Student: What is the target, and where is its site?

Tutor: It is a BFD-like [2Fe-2S] binding domain-containing protein from Gammaproteobacteria. The site is mostly helical, with hydrophobic side chains alongside lysines and arginines.

Student: Here is the target: MKPDCHTAMIQLIQQARDAFPFGVPEAELCGGKCIGCPKKLLELVDTELCDWETRLEHGEVPKLGDISRLGKLCRNVHRGLKRNGVV

And the starting antibody Fv: VH: QVQLVQSGAEVKKPGASVKVSCKASGYIFTDDLINWMRQAPGQGLEWMGWILVYFRLTTYADKFQGRVTFTLDTSISTAYMELSRLRSDDTAVYYCARSDDDTLALDYWGQGTLVTVSS VL: DVVMTQSPLSLPVTLGQPASISCRSSQSLLADNGNTYLHWYLQKPGQSPQLLIYLASNRASGVPDRFSGSGSGTDFTLKISRVEAEDVGVYYCMQRLYVKITFGQGTKLEIK

Folding the sequences together gives this model.
């Protein structure tokens, strides 16, 4: 029986991994000009996603604030990448 | 001015479904969670679930899992709650409310939608 | 699940007198960021609930300063320094630390 908060965080992580271009080479992200530091923003998101994946593997139960904060980070970065044409 | 405006009262028979709408204005609809609560006559508030609007990610209270579905139409800033297989004890006022993404408080509420389930 | 227990459930008060409502949670509501995710709502007769106090002690916009919230961890108090007629209604505490939201049972404040 999986707690609902585990499911919500797992689904958020999956949505984020589907939405971000983690597999795109660094050179294509910047396009010769690093506006808004797309690489650093993607690294920040990837770090947070990996951290939560590890915490979930160790049985940590996410709180609503954890889901909200990760969602906000992902949303803000995704909007930034969208404004810069990366996604 | 943040507003959440809900659809009008409904009368349903047992076994039917109801879909309540919640139209948001005065803020960026995709920034926040939308929560659904209900209140049976003379009773306290009961949480039904929330939806993280940007990613369309839902969490349902255990009691309603399998009977409730949250959906969105972001083009008109509207959230929907559909409750199926209605029973007489589903008679209640249904509320939507926005969660502030920093405090997580339910800072703005819709006016409520009375759903009456009677044979 | 986090259980929120309010007391009293019925609170008759004389106009102009103070009122105090207690809320207890079965688990700590203190988050790692130092915030306490306990909120208070007032539902006036015939109206939707409205936010009074957020994060245990902060008044929401437009809420008179006769309302104050206090407490941390598991024990919380809402105080009204001088009850006015417009304060009549049902008061709810609510936790938002955990994914599943839980409300207290409500405290009905009425003028005697």

Tutor: Every structure and outcome we discuss comes from computation rather than experiment. Numbering is sequential along each chain. Binder residues carry VH or VL, and the rest are the target's.

Student: Does VL R96V bring about stronger binding than the start, our first reference?

Tutor: No, predicted binding weakens greatly. The arginine rests against L64, and valine yields no reliable pose, so the contacts leave the cause open.

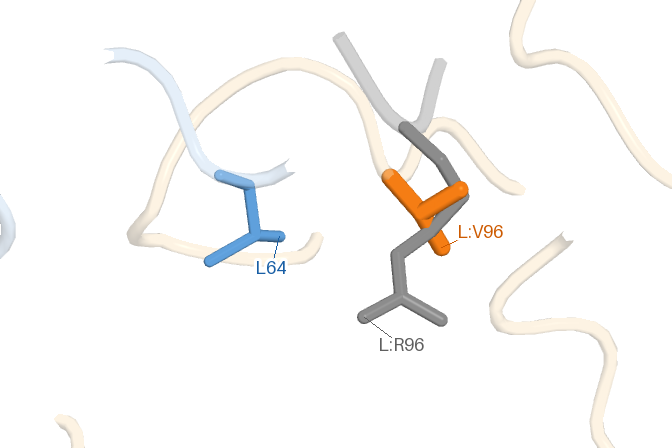
VL R96V is shown with the old side chain gray, the new one orange and target L64 blue. Throughout, dashed lines are the polar contacts of just the one model drawn; the description keeps to bonds found in a majority of the models.

Student: Could VH Y54N with VL V99F give a tighter hold?

Tutor: No, the modelled hold is far looser. The tyrosine lies along R75, H78 and R79, and the valine meets C5 and L64. The variant has no trustworthy pose, and neither mutation can be blamed alone.

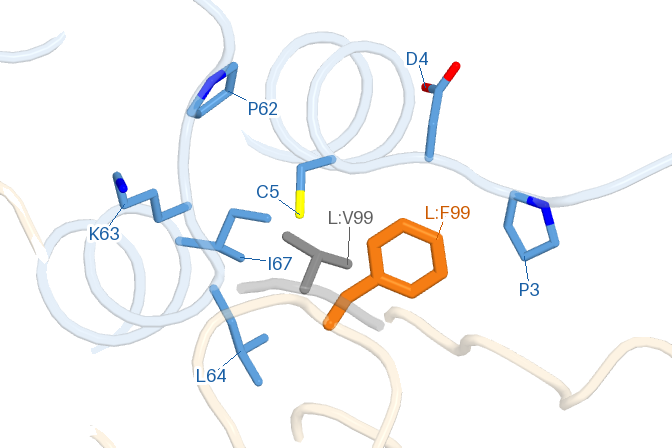
VL V99F appears with target C5, K63, L64 and I67.

Student: Does VH Y54F improve affinity?

Tutor: No, predicted affinity drops. Phenylalanine keeps the ring but lacks the hydroxyl that hydrogen-bonds to H78. That bond probably matters, though the new pose is uncertain.

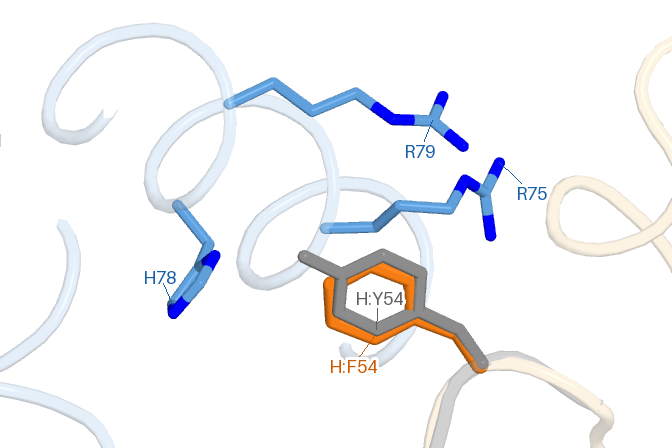
VH Y54F appears with target R75, H78 and R79.

Student: Does VH D31P tend to improve or spoil binding?

Tutor: It is predicted to spoil it badly. The aspartate forms salt bridges with R75 and R79 and a backbone hydrogen bond to R75. No dependable pose emerges, perhaps because proline removes the charge and constrains the loop.

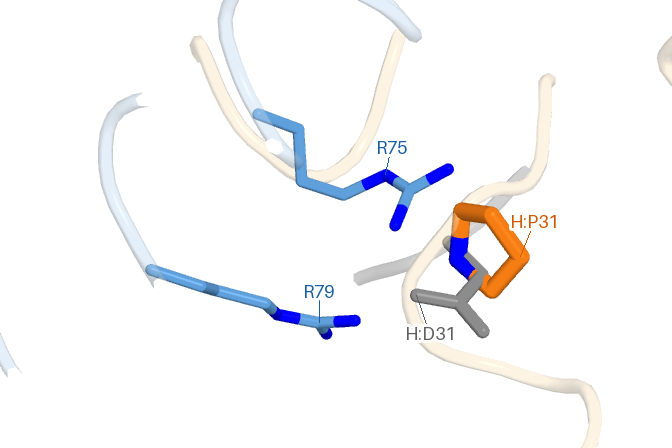
VH D31P appears with target R75 and R79.

Student: Does VL Y98L make the binder stickier?

Tutor: No, it is modelled as about equally sticky. Tyrosine leans on K63, whereas leucine only grazes L64, so the ring seems dispensable.

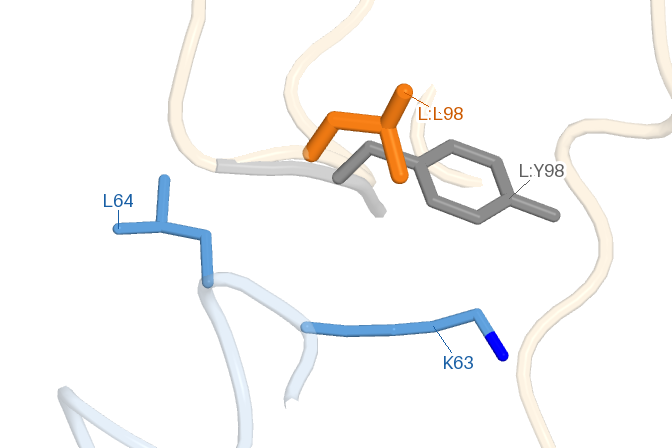
VL Y98L appears with target K63 and L64.

Student: If we make VH T30S and VH F55Y, do we lose affinity?

Tutor: Yes, predicted affinity falls. The threonine hydrogen-bonds to R79, and the phenylalanine nestles among L12, Q15, C74 and R75. An added hydroxyl may fit poorly there, but the pose is unresolved and this step isolates neither mutation.

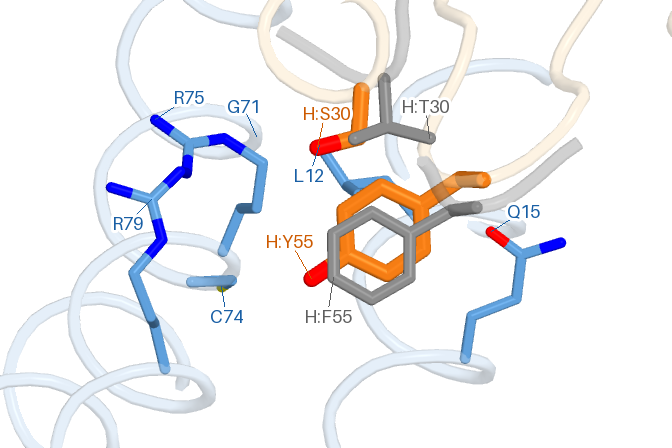
VH T30S and VH F55Y appear with target L12, Q15, C74, R75 and R79.

Student: Does VL V99I bring stronger binding than the reference?

Tutor: Yes, stronger binding is predicted. This CDR-L3 side chain keeps C5 and L64 and now reaches A8, K63 and I67. Its extra carbon probably fills spare room in a largely hydrophobic patch. This becomes the reference.

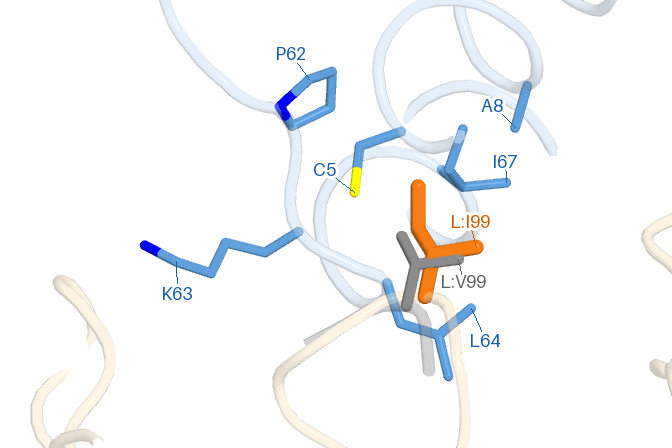
VL V99I appears with target C5, A8, K63, L64 and I67.

Student: Could VH D31W with VH Y54Q tighten the hold?

Tutor: No, the computed hold is much looser, with no credible pose. Losing both the charge that pairs with R75 and R79 and the ring that lies against them is a likely cause.

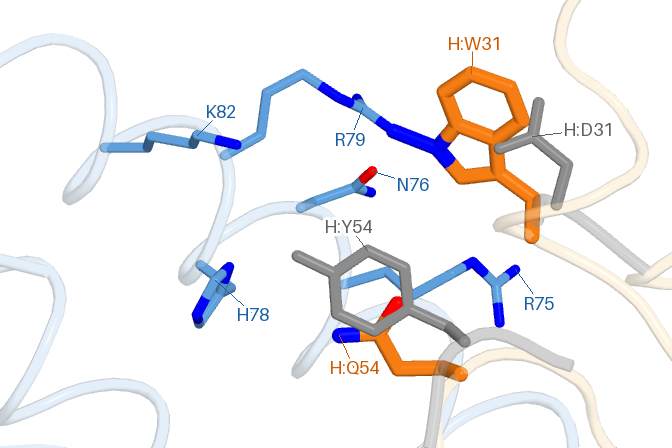
VH D31W and VH Y54Q appear with target R75, H78 and R79.

Student: Can you tell me whether VH L57V improves affinity?

Tutor: Yes, predicted affinity improves greatly. In CDR-H2, valine retains Q11 and L12 and adds A8. VH W50 also gains A8, and VH T58 gains a backbone hydrogen bond to Q11. The shorter side chain may let the loop settle closer to the helix. The reference now includes it.

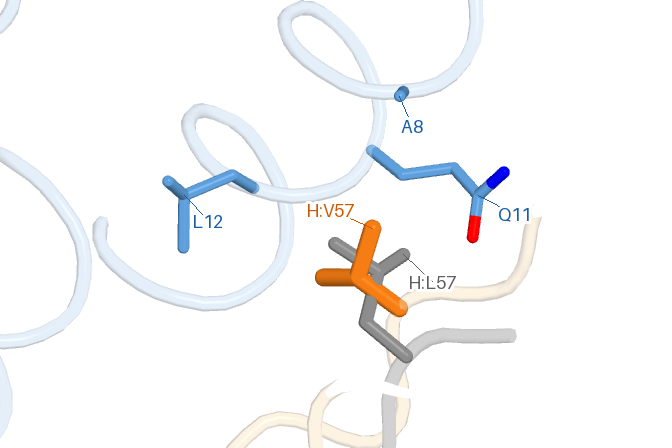
VH L57V appears with target A8, Q11 and L12.

Student: Does VH D101E tend to help or spoil binding?

Tutor: Seemingly neither, in the predictions. Both CDR-H3 acids make a backbone hydrogen bond to S68 and a salt bridge with R75. The longer glutamate also pairs with K72 without evident benefit, so aspartate stays.

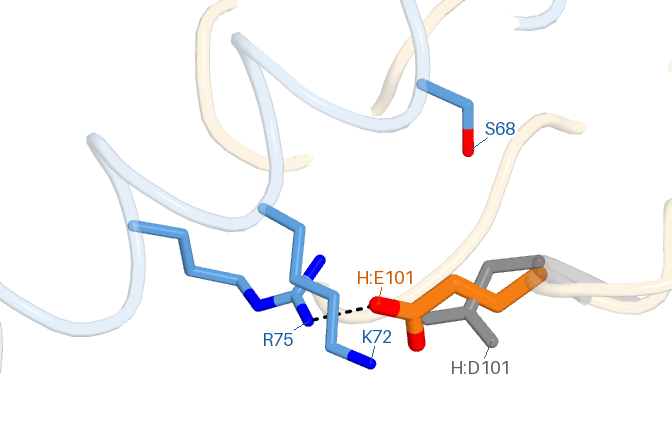
VH D101E appears with target S68, K72 and R75.

Student: Does VL L97H make it stickier?

Tutor: No, predicted stickiness is about equal. Either residue touches K63 and bonds backbone to backbone with L64, which probably asks little of the side chain. Leucine stays.

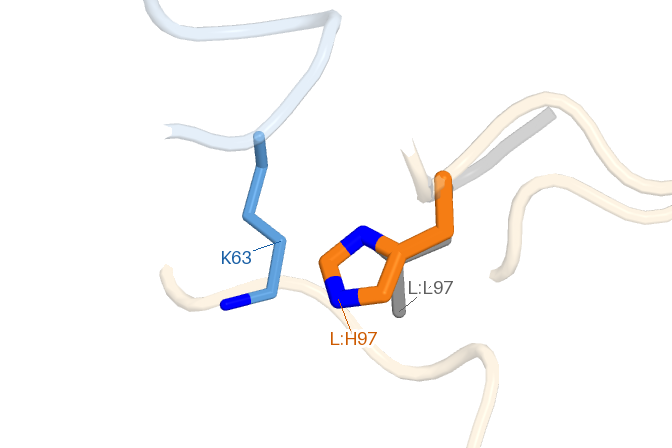
VL L97H appears with target K63.

Student: If we make VH F55H, do we lose affinity?

Tutor: Yes, computed affinity falls. Histidine keeps phenylalanine's partners and adds hydrogen bonds to Q15 and the G71 backbone, while VH D31 loses its packing against R75. The new bonds may not repay the cost of burying a polar ring beside L12 and C74.

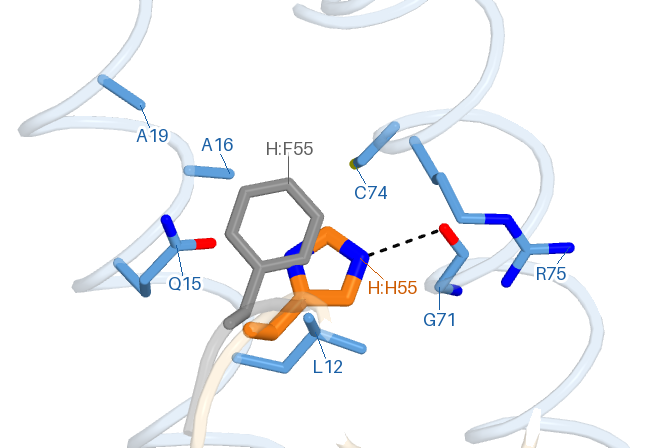
VH F55H appears with target L12, Q15, G71, C74 and R75.

Student: Does VH T58H bring stronger binding?

Tutor: No, predicted binding roughly matches the reference. The hydrogen bond to Q11 uses the backbone and survives the swap. Threonine stays.

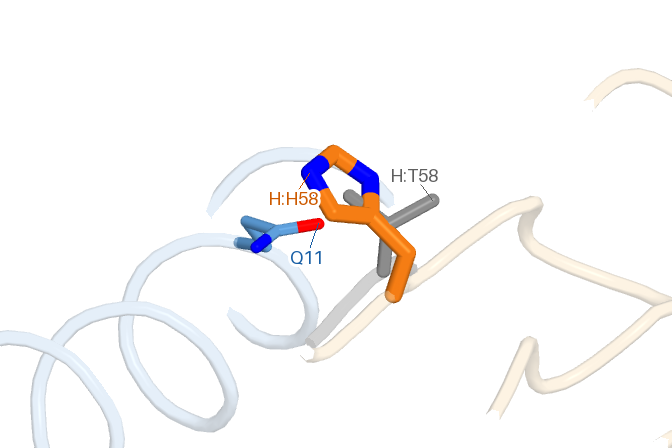
VH T58H appears with target Q11.

Student: Could VH L33F with VL R96S give a tighter hold?

Tutor: Yes, a tighter hold is predicted. In CDR-H1, leucine only brushes L64, whereas phenylalanine covers L64, I67 and S68. Serine gives up most of arginine's contact with L64, but VL I101 now meets that residue. The larger ring plausibly helps, although neither mutation is isolated. Both enter the reference.

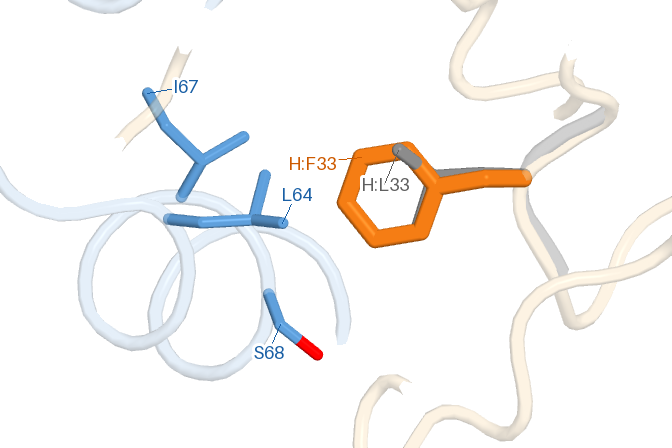
VH L33F appears with target L64, I67 and S68.

Student: Do VH F33Q and VH F55H together improve affinity?

Tutor: No, predicted affinity drops sharply. Glutamine merely skims S68, and histidine bonds to Q15 and G71 but leaves R75. Despite new contacts from VH L52 and VH T59, VH D31 loses its salt bridge with R75 and VH W50 loses A8. Polar replacements seem to suit these nonpolar surfaces poorly.

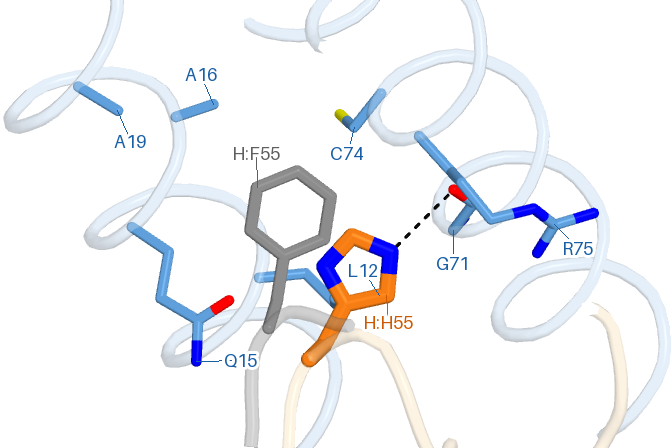
VH F55H appears with target L12, Q15, G71, C74 and R75.

Student: Does VL Y98F tend to improve or spoil binding?

Tutor: It is predicted to do neither. Both rings lie against K63, so the hydroxyl appears unimportant. Tyrosine stays.

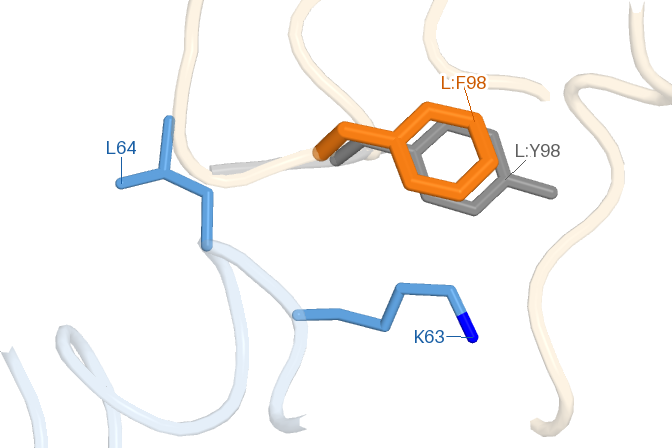
VL Y98F appears with target K63 and L64.

Student: Does VH T58N make the binder stickier?

Tutor: No, it is modelled as similarly sticky. The backbone bond to Q11 again persists, and the reference is unchanged.

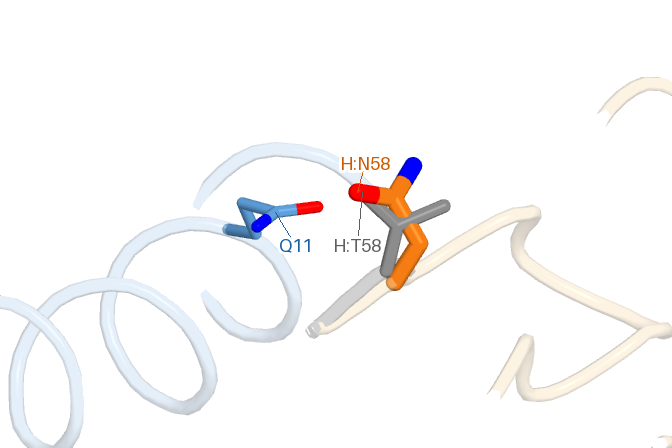
VH T58N appears with target Q11.

Student: If we make VH F55I, do we lose affinity?

Tutor: Yes, expected affinity falls. Isoleucine keeps L12 and Q15 but loses C74 and R75, although VH W50 gains I67. Being hydrophobic seems insufficient without the ring's reach.

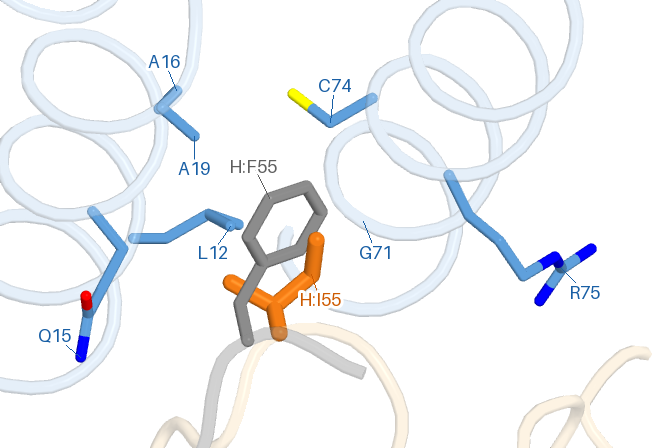
VH F55I appears with target L12, Q15, C74 and R75.

Student: Which design ranks best overall?

Tutor: The one carrying VH L33F, VH L57V, VL R96S and VL V99I, which is predicted to bind far better than the start: VH: QVQLVQSGAEVKKPGASVKVSCKASGYIFTDDFINWMRQAPGQGLEWMGWILVYFRVTTYADKFQGRVTFTLDTSISTAYMELSRLRSDDTAVYYCARSDDDTLALDYWGQGTLVTVSS VL: DVVMTQSPLSLPVTLGQPASISCRSSQSLLADNGNTYLHWYLQKPGQSPQLLIYLASNRASGVPDRFSGSGSGTDFTLKISRVEAEDVGVYYCMQSLYIKITFGQGTKLEIK

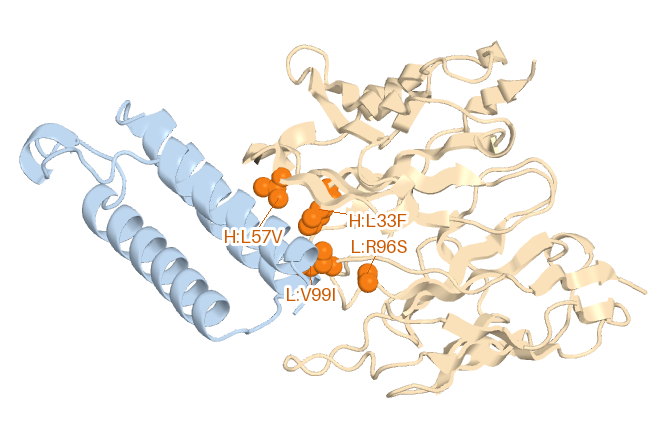
The final complex shows the target in pale blue and the binder in pale orange, with side chains that differ from the start as orange spheres.

Student: What does this target want from a binder?

Tutor: The predictions favor closely fitted hydrophobic side chains: VH F33 and VL I99 against L64 and I67, compact VH V57 by A8 and L12, and VH F55 spanning L12 and C74. The support for VH F33 comes paired with VL S96. At the basic patch, they favor acids at VH 31 and VH 101, plus VH Y54, whose ring lies along the arginines while its hydroxyl can reach H78.

VH 58 and VL 97, which hydrogen-bond through their backbones, tolerate the replacements tried, as does VL 98.

The predictions argue against proline at VH 31, removing the hydroxyl at VH 54, and a polar or shorter residue at VH 55. Valine at VL 96 also fares badly in the starting design, for unclear reasons. An added hydrogen bond or salt bridge does not by itself ensure better predicted binding.